Mutating a nanobody against the bacterial adapter protein ClpS

Target, the ATP-dependent Clp protease adapter protein ClpS: MRKRSPFPNILPPRADAGGPATAPGVIETISEETKTNLAPPWHVIVRNDPINLMTYVTMVFQKVFGYTRQKAERHMMEVHKRGQSIVWTGGREPAEHYVRVLQQYHLLALMEQAEP

Starting nanobody (VHH): EVQLVESGGGLVQAGGSLRLSCAASGSISSIIQGRWYRQAPGKQRELVASILSTGIAIYVDSVKGRFTISRDNAENTLYLQMNSLKPEDTAVYYCWDFDSSNGGREYWGQGTQVTVSS

Computed backbone of the complex, before any changes:
């Protein structure tokens, strides 16, 4: 049985690691999101996709979210064993950004709003 | 609301070529990932090729170098150029698209038959 390469040669260029301005470091409006269910957050979900190796998925979660290897592996195992994983949760615009970035890494990414 | 329609299948002799097309209906520039799958009689449906909106493409080993997936974003159309066809390429070919919004949604075409005679 031939082994497949664990690393696709066509990964998109990394974004610069300068901390994104979309982080909740801009805090003037944070207090309004502490009221539960008034604006339910959005889940970013990665669905299992046989075209992606497990080690590749782990690497992508580390690169995109800055997760430790342990946390990235937990999400990857949820994808592999349960069919999908909620890999990030927050506001709509950052969720849309993360979905687009994950798709550039050829992951099957989607978003949905959390239940109230 | 979104419907995928394949065309371009048919009967061809081994060594020949076919070009499959998949048109998306509806208001669409939303083909984010496009794929071709195929299903031979009595077998499970298998991936053939996948393409991102960036144009980056992935192929199953059995078709690499012979098939080319492409897309036309202005016409909202996905293509599969199949060259050097072999009898083992005989299958129903399906196009597939994925909408990442609102809980994710897969779209499948009805399929187009490709038959490769020896």
């Amino acid at each position: 049985m031939r082994k497949r390469s664990p690393f696709p040669n066509i990964l998109p260029p990394r974004a610069d690691a300068g901390g994104p301005a979309t982080a909740p470091g801009v805090i003037e409006t944070i207090s309004e999101e502490t009221k539960t269910n008034l604006a339910p957050p959005w889940h970013v979900i990665v669905r299992n996709d046989p075209i992606n190796l497990m080690t590749y998925v782990t690497m992508v979660f580390q690169k995109v979210f800055g997760y430790t290897r342990q946390k990235a592996e937990r999400h990857m195992m949820e994808v592999h064993k349960r069919g999908q994983s909620i890999v990030w949760t927050g506001g709509r615009e950052p969720a849309e950004h993360y979905v687009r970035v994950l798709q550039q890494y050829h992951l099957l990414a989607l978003m949905e709003q959390a239940e109230p | 609301e979104v419907q995928l329609v394949e065309s371009g299948g048919g009967l061809v002799q081994a060594g020949g070529s076919l070009r499959l097309s998949c048109a998306a209906s509806g208001s669409i520039s939303s083909i984010i990932q496009g794929r071709w799958y195929r299903q031979a009689p009595g077998k499970q449906r298998e991936l053939v090729a996948s393409i991102l909106s960036t144009g980056i493409a992935i192929y199953v080993d059995s078709v690499k170098g012979r098939f080319t997936i492409s897309r036309d974003n202005a016409e909202n159309t996905l293509y599969l150029q199949m060259n050097s066809l072999k009898p083992e390429d005989t299958a129903v070919y399906y196009c597939w698209d994925f909408d990442s919004s609102n809980g994710g949604r897969e779209y499948w075409g009805q399929g187009t038959q490709v038959t490769v005679s020896s």

The site on ClpS spans a helix bearing E96, V99, R100, Q103 and Q104, a loop from H106 to L108, and a strand from A109 to E112, with R47, D49 and I51 alongside. The nanobody starts with CDR1 beside the helix and loop, CDR2 against target H106, and CDR3 paired with the strand. Numbering is sequential along each chain, not by an antibody scheme, and residues belong to the binder unless marked as the target's.

None of these nanobodies has been made or assayed; all structures and binding effects are predictions.

1. What affinity change is expected from Q33L with I58L? Result: A decrease. In the starting design, Q33 in CDR1 hydrogen-bonds to the backbone of target L107, and I58 in CDR2 rests against target H106. Leucine cannot make that side-chain bond, and it branches differently from isoleucine. Either mutation could be responsible, and the variant cannot be placed reliably enough to show its contacts. Both are dropped.

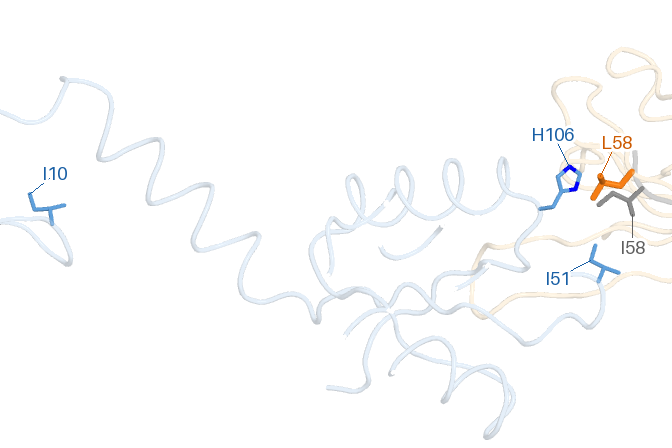
I58L near target I10, I51 and H106, with the old side chain gray, the new one orange and target residues blue. Each close-up shows one of several predicted models, with close polar atoms joined by dashes; the text goes by what most predictions agree on, which may be fewer bonds.

2. Is predicted binding impaired by L52A? Result: Not at all; it is enhanced. This CDR2 position moves its contact from target H106 to Q104. S50 gains a hydrogen bond to target H106, T54 meets target Q104, and Q33 replaces I32 against target Q103, although F98 loses touch with target R47. A smaller side chain probably lets CDR2 settle closer. L52A is carried forward.

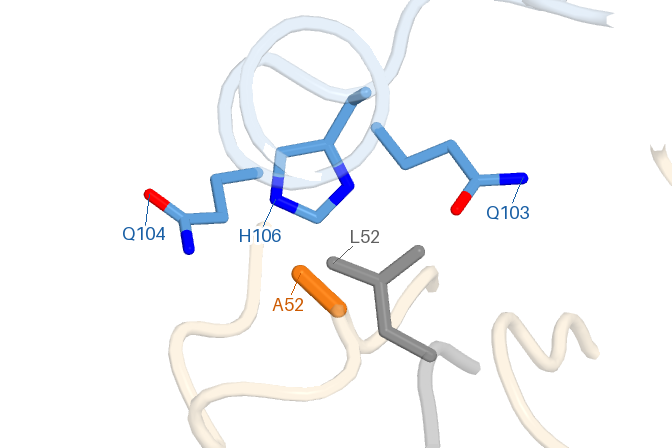
L52A with target Q103, Q104 and H106.

3. Suppose I31L is introduced. What happens to modelled binding? Result: It weakens. Neither isoleucine nor leucine at this CDR1 position keeps a steady hold on ClpS here, so the contacts do not explain the decline. The mutation is set aside.

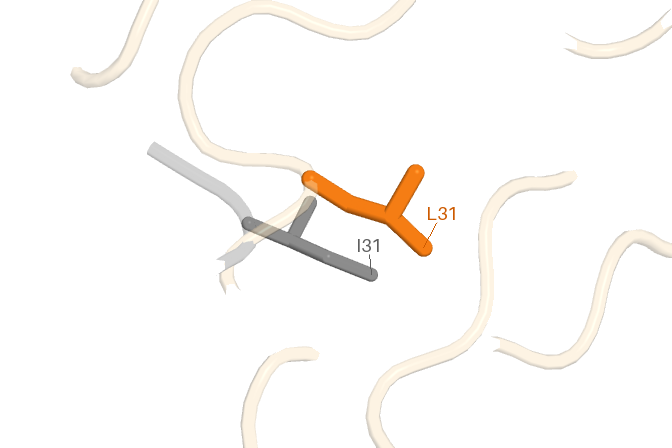
I31L, with no target residue close enough to draw.

4. Do R35N, I58T and S100F give better predicted affinity than the best design so far has? Result: No, far poorer affinity. The mutations remove the charge that pairs R35 with target D49, shrink the side chain lying against target H106, and put a large ring where S100 in CDR3 meets target L110 and the M111 backbone. No dependable binding arrangement emerges. Any of these changes could contribute, and none is kept.

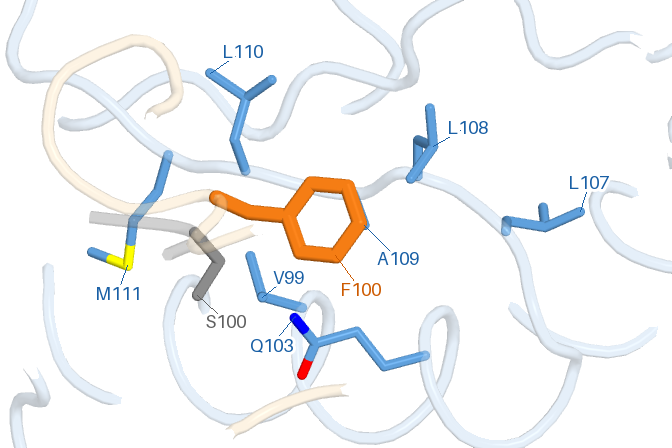
S100F, laid onto the earlier design's pose, with target V99, Q103 and L107 through M111.

5. Would S100L be worth keeping for binding purposes? Result: No, predicted binding declines sharply. S100 sits against target L110 and bonds backbone to backbone with target M111; with leucine, the nanobody's placement becomes uncertain. This round isolates the position, and suggests that the close approach of the two backbones leaves too little room for a bulky side chain. Serine stays.

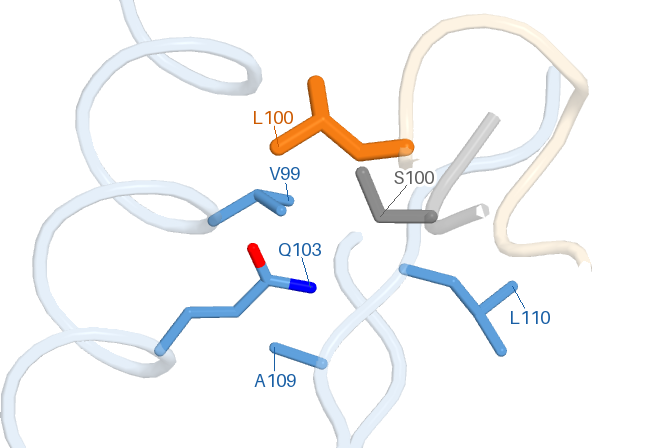
S100L with target V99, Q103, A109 and L110.

6. What is the expected affinity change for I28F, I31L and N102G together? Result: None to speak of. Positions 28 and 31 have no lasting target contact before or after. In CDR3, positions 102 and 103 lose their backbone bonds with target M111, while I32 gains contact with target Q103 and Q33 shifts to target H106. The gains and losses may offset each other. The best design so far is unchanged.

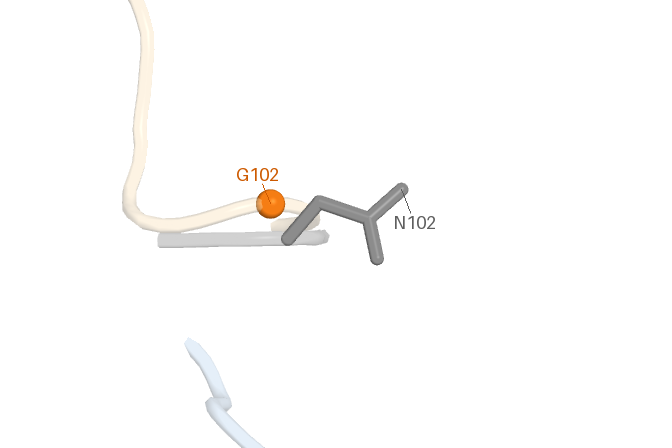
N102G, with the old binder laid onto the new pose and no target residue near enough to draw.

7. Is modelled binding impaired by N102P? Result: Yes, it is impaired. Proline touches target W42, but the backbone bonds from both N102 and S100 to target M111 disappear. Proline lacks an amide hydrogen and restricts the chain's shape, which probably disturbs the pairing of CDR3 with the target strand. N102 is retained.

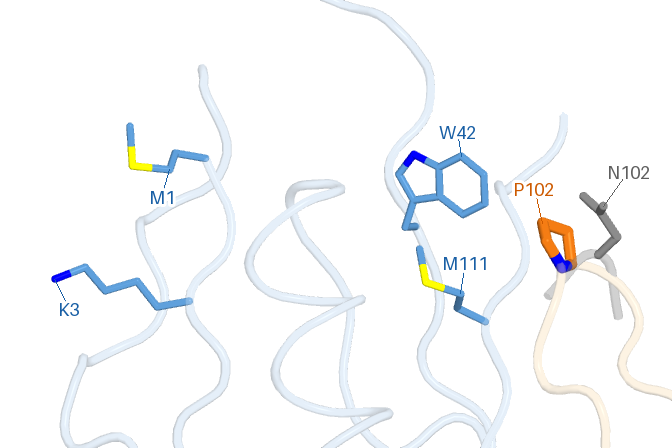
N102P with target M1, K3, W42 and M111.

8. Suppose I31L, I32R and G103R are introduced. What happens to binding? Result: It is predicted to improve. The nanobody shifts, and L31 now lies against target E96 and R100. R32, like the isoleucine before it, only grazes target Q103. R103 keeps the backbone bond with target M111, gives up the one to target R47, and reaches target E112, whose negative charge suits arginine. In CDR2, A52 meets target Q103, while S53 and T54 hydrogen-bond to target Q103 and Q104, respectively. The broader grip on the helix may explain the gain, but no single mutation can be credited. All three are carried forward.

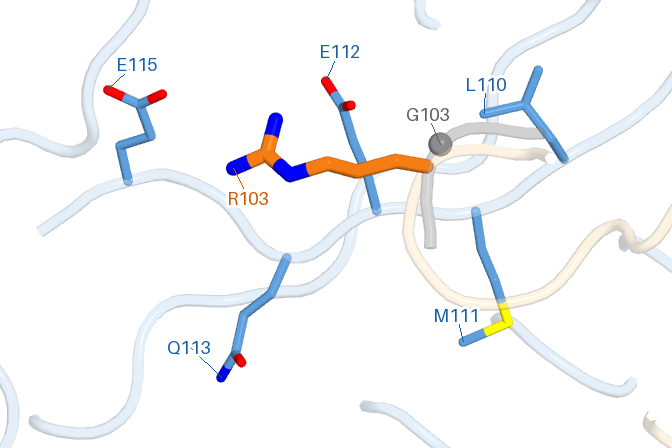
G103R with target L110, M111, E112, Q113 and E115.

9. Do Q33L and G34L give better computed affinity than the best design so far has? Result: Yes, better affinity. L33 stays against target Q103 but gives up the bond to the target L107 backbone; position 34 has no stable target contact either way. R35 gains a hydrogen bond to the backbone of target H106, S50 closes in on that histidine, and the G104 backbone bonds to target R47. The S53 and T54 hydrogen bonds go, as does the contact of S100 with target L110. The pair may act by reseating the loops. Both are kept, although Q33L accompanies a decline in the different setting of round 1.

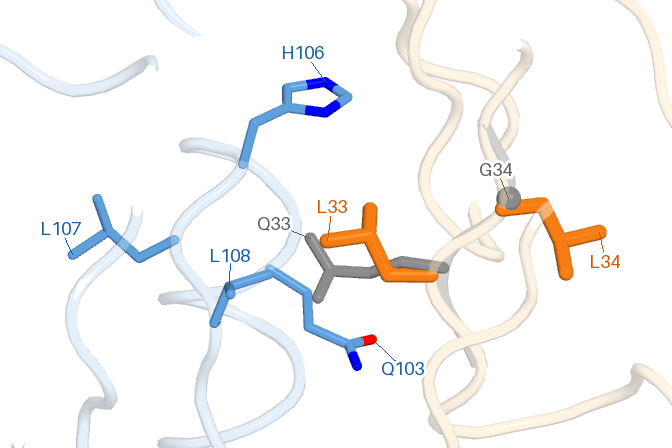
Q33L and G34L, with the old binder laid onto the new pose, near target Q103, H106, L107 and L108.

10. Would S30N with L33N be worth adopting? Result: No, predicted binding falls steeply. Position 30 still only brushes target R100, and N33 still meets target Q103. However, S50 loses its close fit against target H106 and E106 its salt bridge with target R47, while S100 regains target L110. Burying a short polar amide in place of leucine may be costly, though S30N cannot be excluded. Neither is kept.

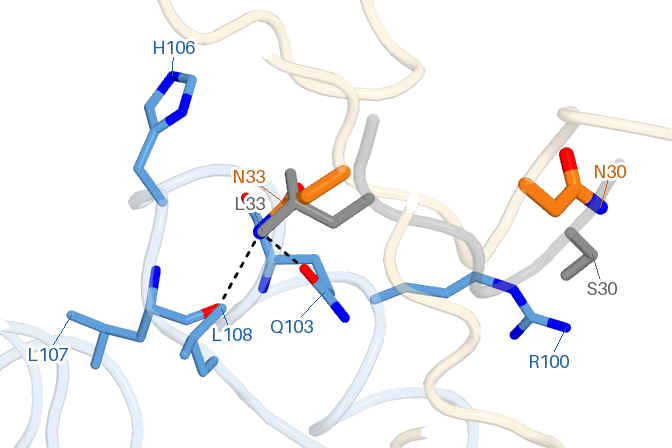
L33N and S30N with target R100, Q103, H106, L107 and L108.

11. What affinity change is expected from S50T with R103G? Result: A large decrease. S50 both touches and hydrogen-bonds to target H106, whereas T50 merely skims target I51. In the best design so far, R103 forms a salt bridge with target E112 and a backbone bond to target R47; glycine exchanges these for a backbone bond with target M111. L31, R35 and I56 also lose contacts around the target helix and loop. Added strand contacts from S100 and N102 apparently cannot compensate, and the pair is dropped with their separate effects unresolved.

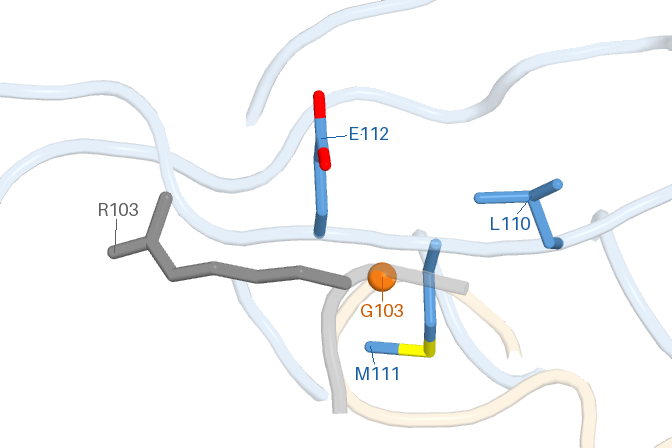
R103G with target L110, M111 and E112.

12. Is predicted binding impaired by A52R, S100R and G104T? Result: Yes, severely. A52 fits against target Q103, S100 hydrogen-bonds to target Q103 and the backbones of A109 and M111, and the G104 backbone bonds to target R47. With all three enlarged, no convincing bound position is found. Crowding is a plausible cause, consistent with round 5, and the small residues stay.

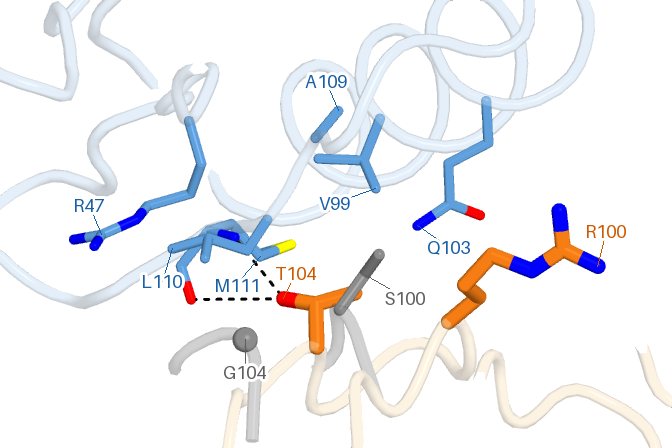
S100R and G104T with target R47, V99, Q103 and A109 through M111.

13. Suppose G104Q is introduced alone. What happens to modelled binding? Result: It weakens. Glutamine gains contact with target L110, as does S100, but target R47 loses its bonds to the backbone at binder positions 103 and 104 and its salt bridge with binder E106. Glycine's flexibility probably lets CDR3 curl around that arginine, an arrangement that seems worth more than the added packing. G104 remains.

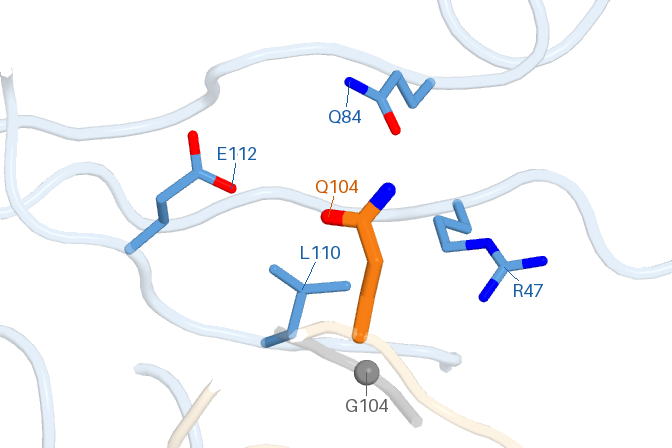
G104Q with target R47, Q84, L110 and E112.

14. Do L31F, S53E and R103Q give better predicted affinity than the best design so far has? Result: No, about equal affinity. F31 keeps its contact with target R100 and backbone bond to target Q103, exchanging target V99 for E96. Position 53 goes from grazing target Q103 to forming a salt bridge with target R100. The binder's new Q103 retains the backbone bond to target R47 but lets go of target E112. One charge pair may substitute for the other. These mutations are not adopted.

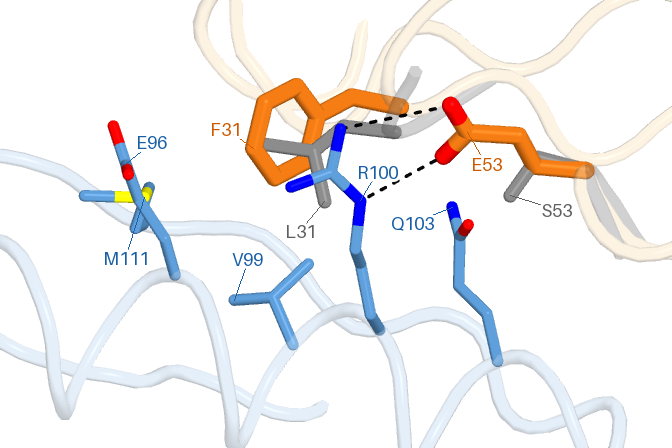
L31F and S53E with target E96, V99, R100, Q103 and M111.

15. Would F98Y with R103Y be worth keeping? Result: No, computed binding declines. F98 in CDR3 nestles among target R47, L108 and L110. Tyrosine hydrogen-bonds to the target L108 backbone and touches target L108 and A109, but leaves the other two. Y103 still lies against target E112, without a salt bridge. The altered ring contacts, the missing charge or both may account for the loss, and neither mutation is retained.

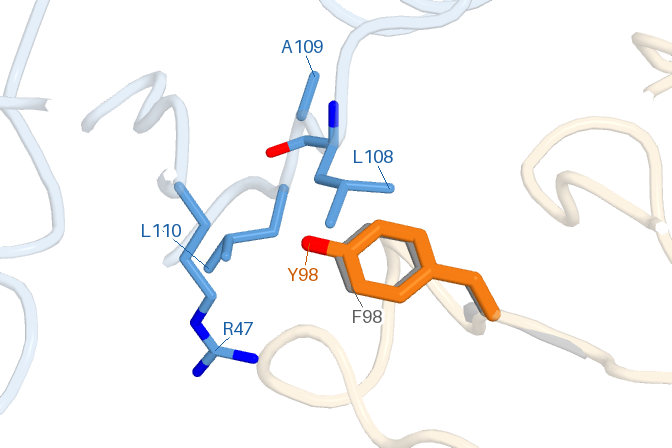
F98Y with target R47, L108, A109 and L110.

16. What is the expected affinity change for L31Q, R35I and W96R? Result: A large decrease. L31Q makes the contact with target V99 and R100 polar, R35I removes the group that binds target D49 and the H106 backbone, and W96R puts a charge where an aromatic ring covers target L108. Each looks chemically mismatched, but the variant has no trustworthy bound structure to distinguish their effects. All are discarded.

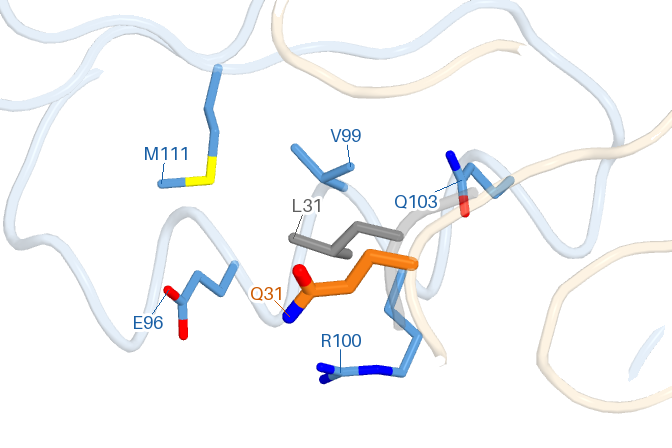
L31Q, laid onto the earlier design's pose, with target E96, V99, R100, Q103 and M111.

17. Is predicted binding impaired by A52L? Result: Yes, greatly. Leucine touches target Q103 just as alanine does, but hydrogen bonds vanish elsewhere: from the L31 backbone to target Q103, and from R35 and S50 to target H106. Read with round 2, this suggests that extra bulk at position 52 holds neighboring groups away from their partners. Alanine stays.

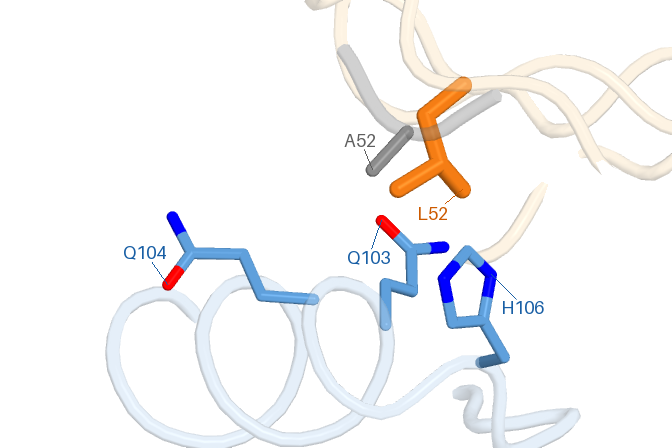
A52L with target Q103, Q104 and H106.

18. Suppose L31I, L33A and A52L are introduced together. What happens to binding? Result: It is predicted to weaken greatly. I31 keeps target R100 but loses target V99 and Q103, A33 scarcely reaches target Q103, and L52 moves onto target Q104 and H106. R35 and S50 again lose their bonds to target H106, although N102 and R103 gain backbone bonds with target M111. Trimming position 33 does not appear to make room for L52. None is kept.

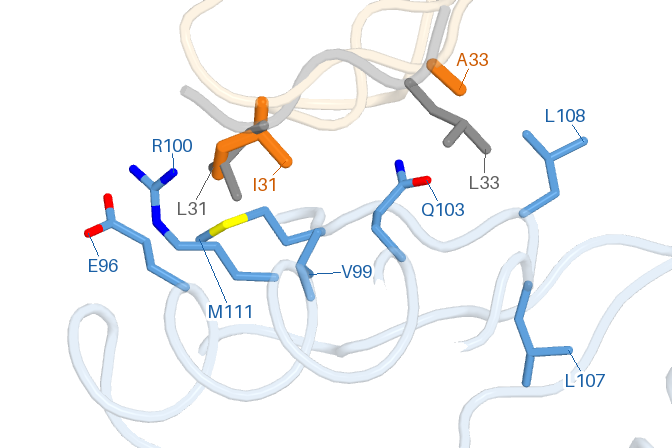
L31I and L33A with target E96, V99, R100, Q103, L107, L108 and M111.

The best design overall comes from round 9. It carries I31L, I32R, Q33L, G34L, L52A and G103R, has a confidently modelled interface, and is predicted to bind far better than the starting nanobody.

Final sequence: EVQLVESGGGLVQAGGSLRLSCAASGSISSLRLLRWYRQAPGKQRELVASIASTGIAIYVDSVKGRFTISRDNAENTLYLQMNSLKPEDTAVYYCWDFDSSNRGREYWGQGTQVTVSS

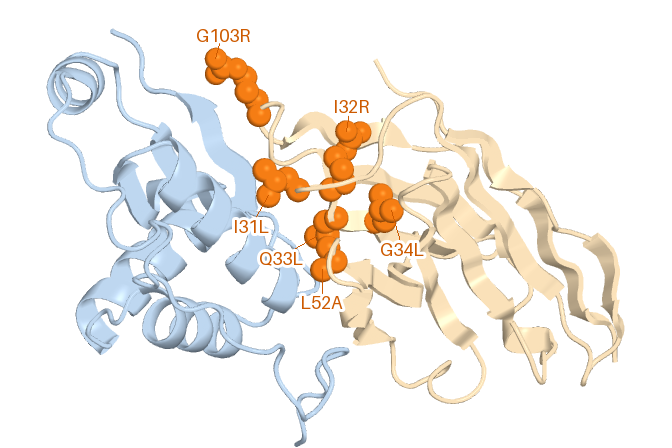
The final complex, with ClpS pale blue, the nanobody pale orange and side chains that differ from the start as orange spheres.

Along the ClpS helix and loop, the predictions favor a close fit: a small alanine at binder position 52, with S50 and R35 able to hydrogen-bond to target H106 and R35 also pairing with target D49. Leucines at 31 and 33 supply nonpolar contact with the helix, but their support comes from combinations, and I31L alone is unfavorable. The modelled interface also uses hydrophobic side chains at L47 against target I51, I56 against target Q104, I58 against target H106, and the aromatic W96 and F98 around target L108.

Along the ClpS strand, the predictions favor a small polar serine at 100 that allows backbone pairing with target M111, and a flexible G104 and acidic E106 to engage target R47. Arginine at 103 complements target E112, though a variant with a salt bridge to target R100 instead fares about as well.

The clearest things to avoid are bulk at 52, 100 or 104 and proline at 102. Combined mutations also caution, less directly, against removing the charge at 35, altering S50 or making the hydrophobic contacts polar. In these predictions, a new local contact seldom repays the loss of the hydrogen bonds and charge pairs around target H106 and R47.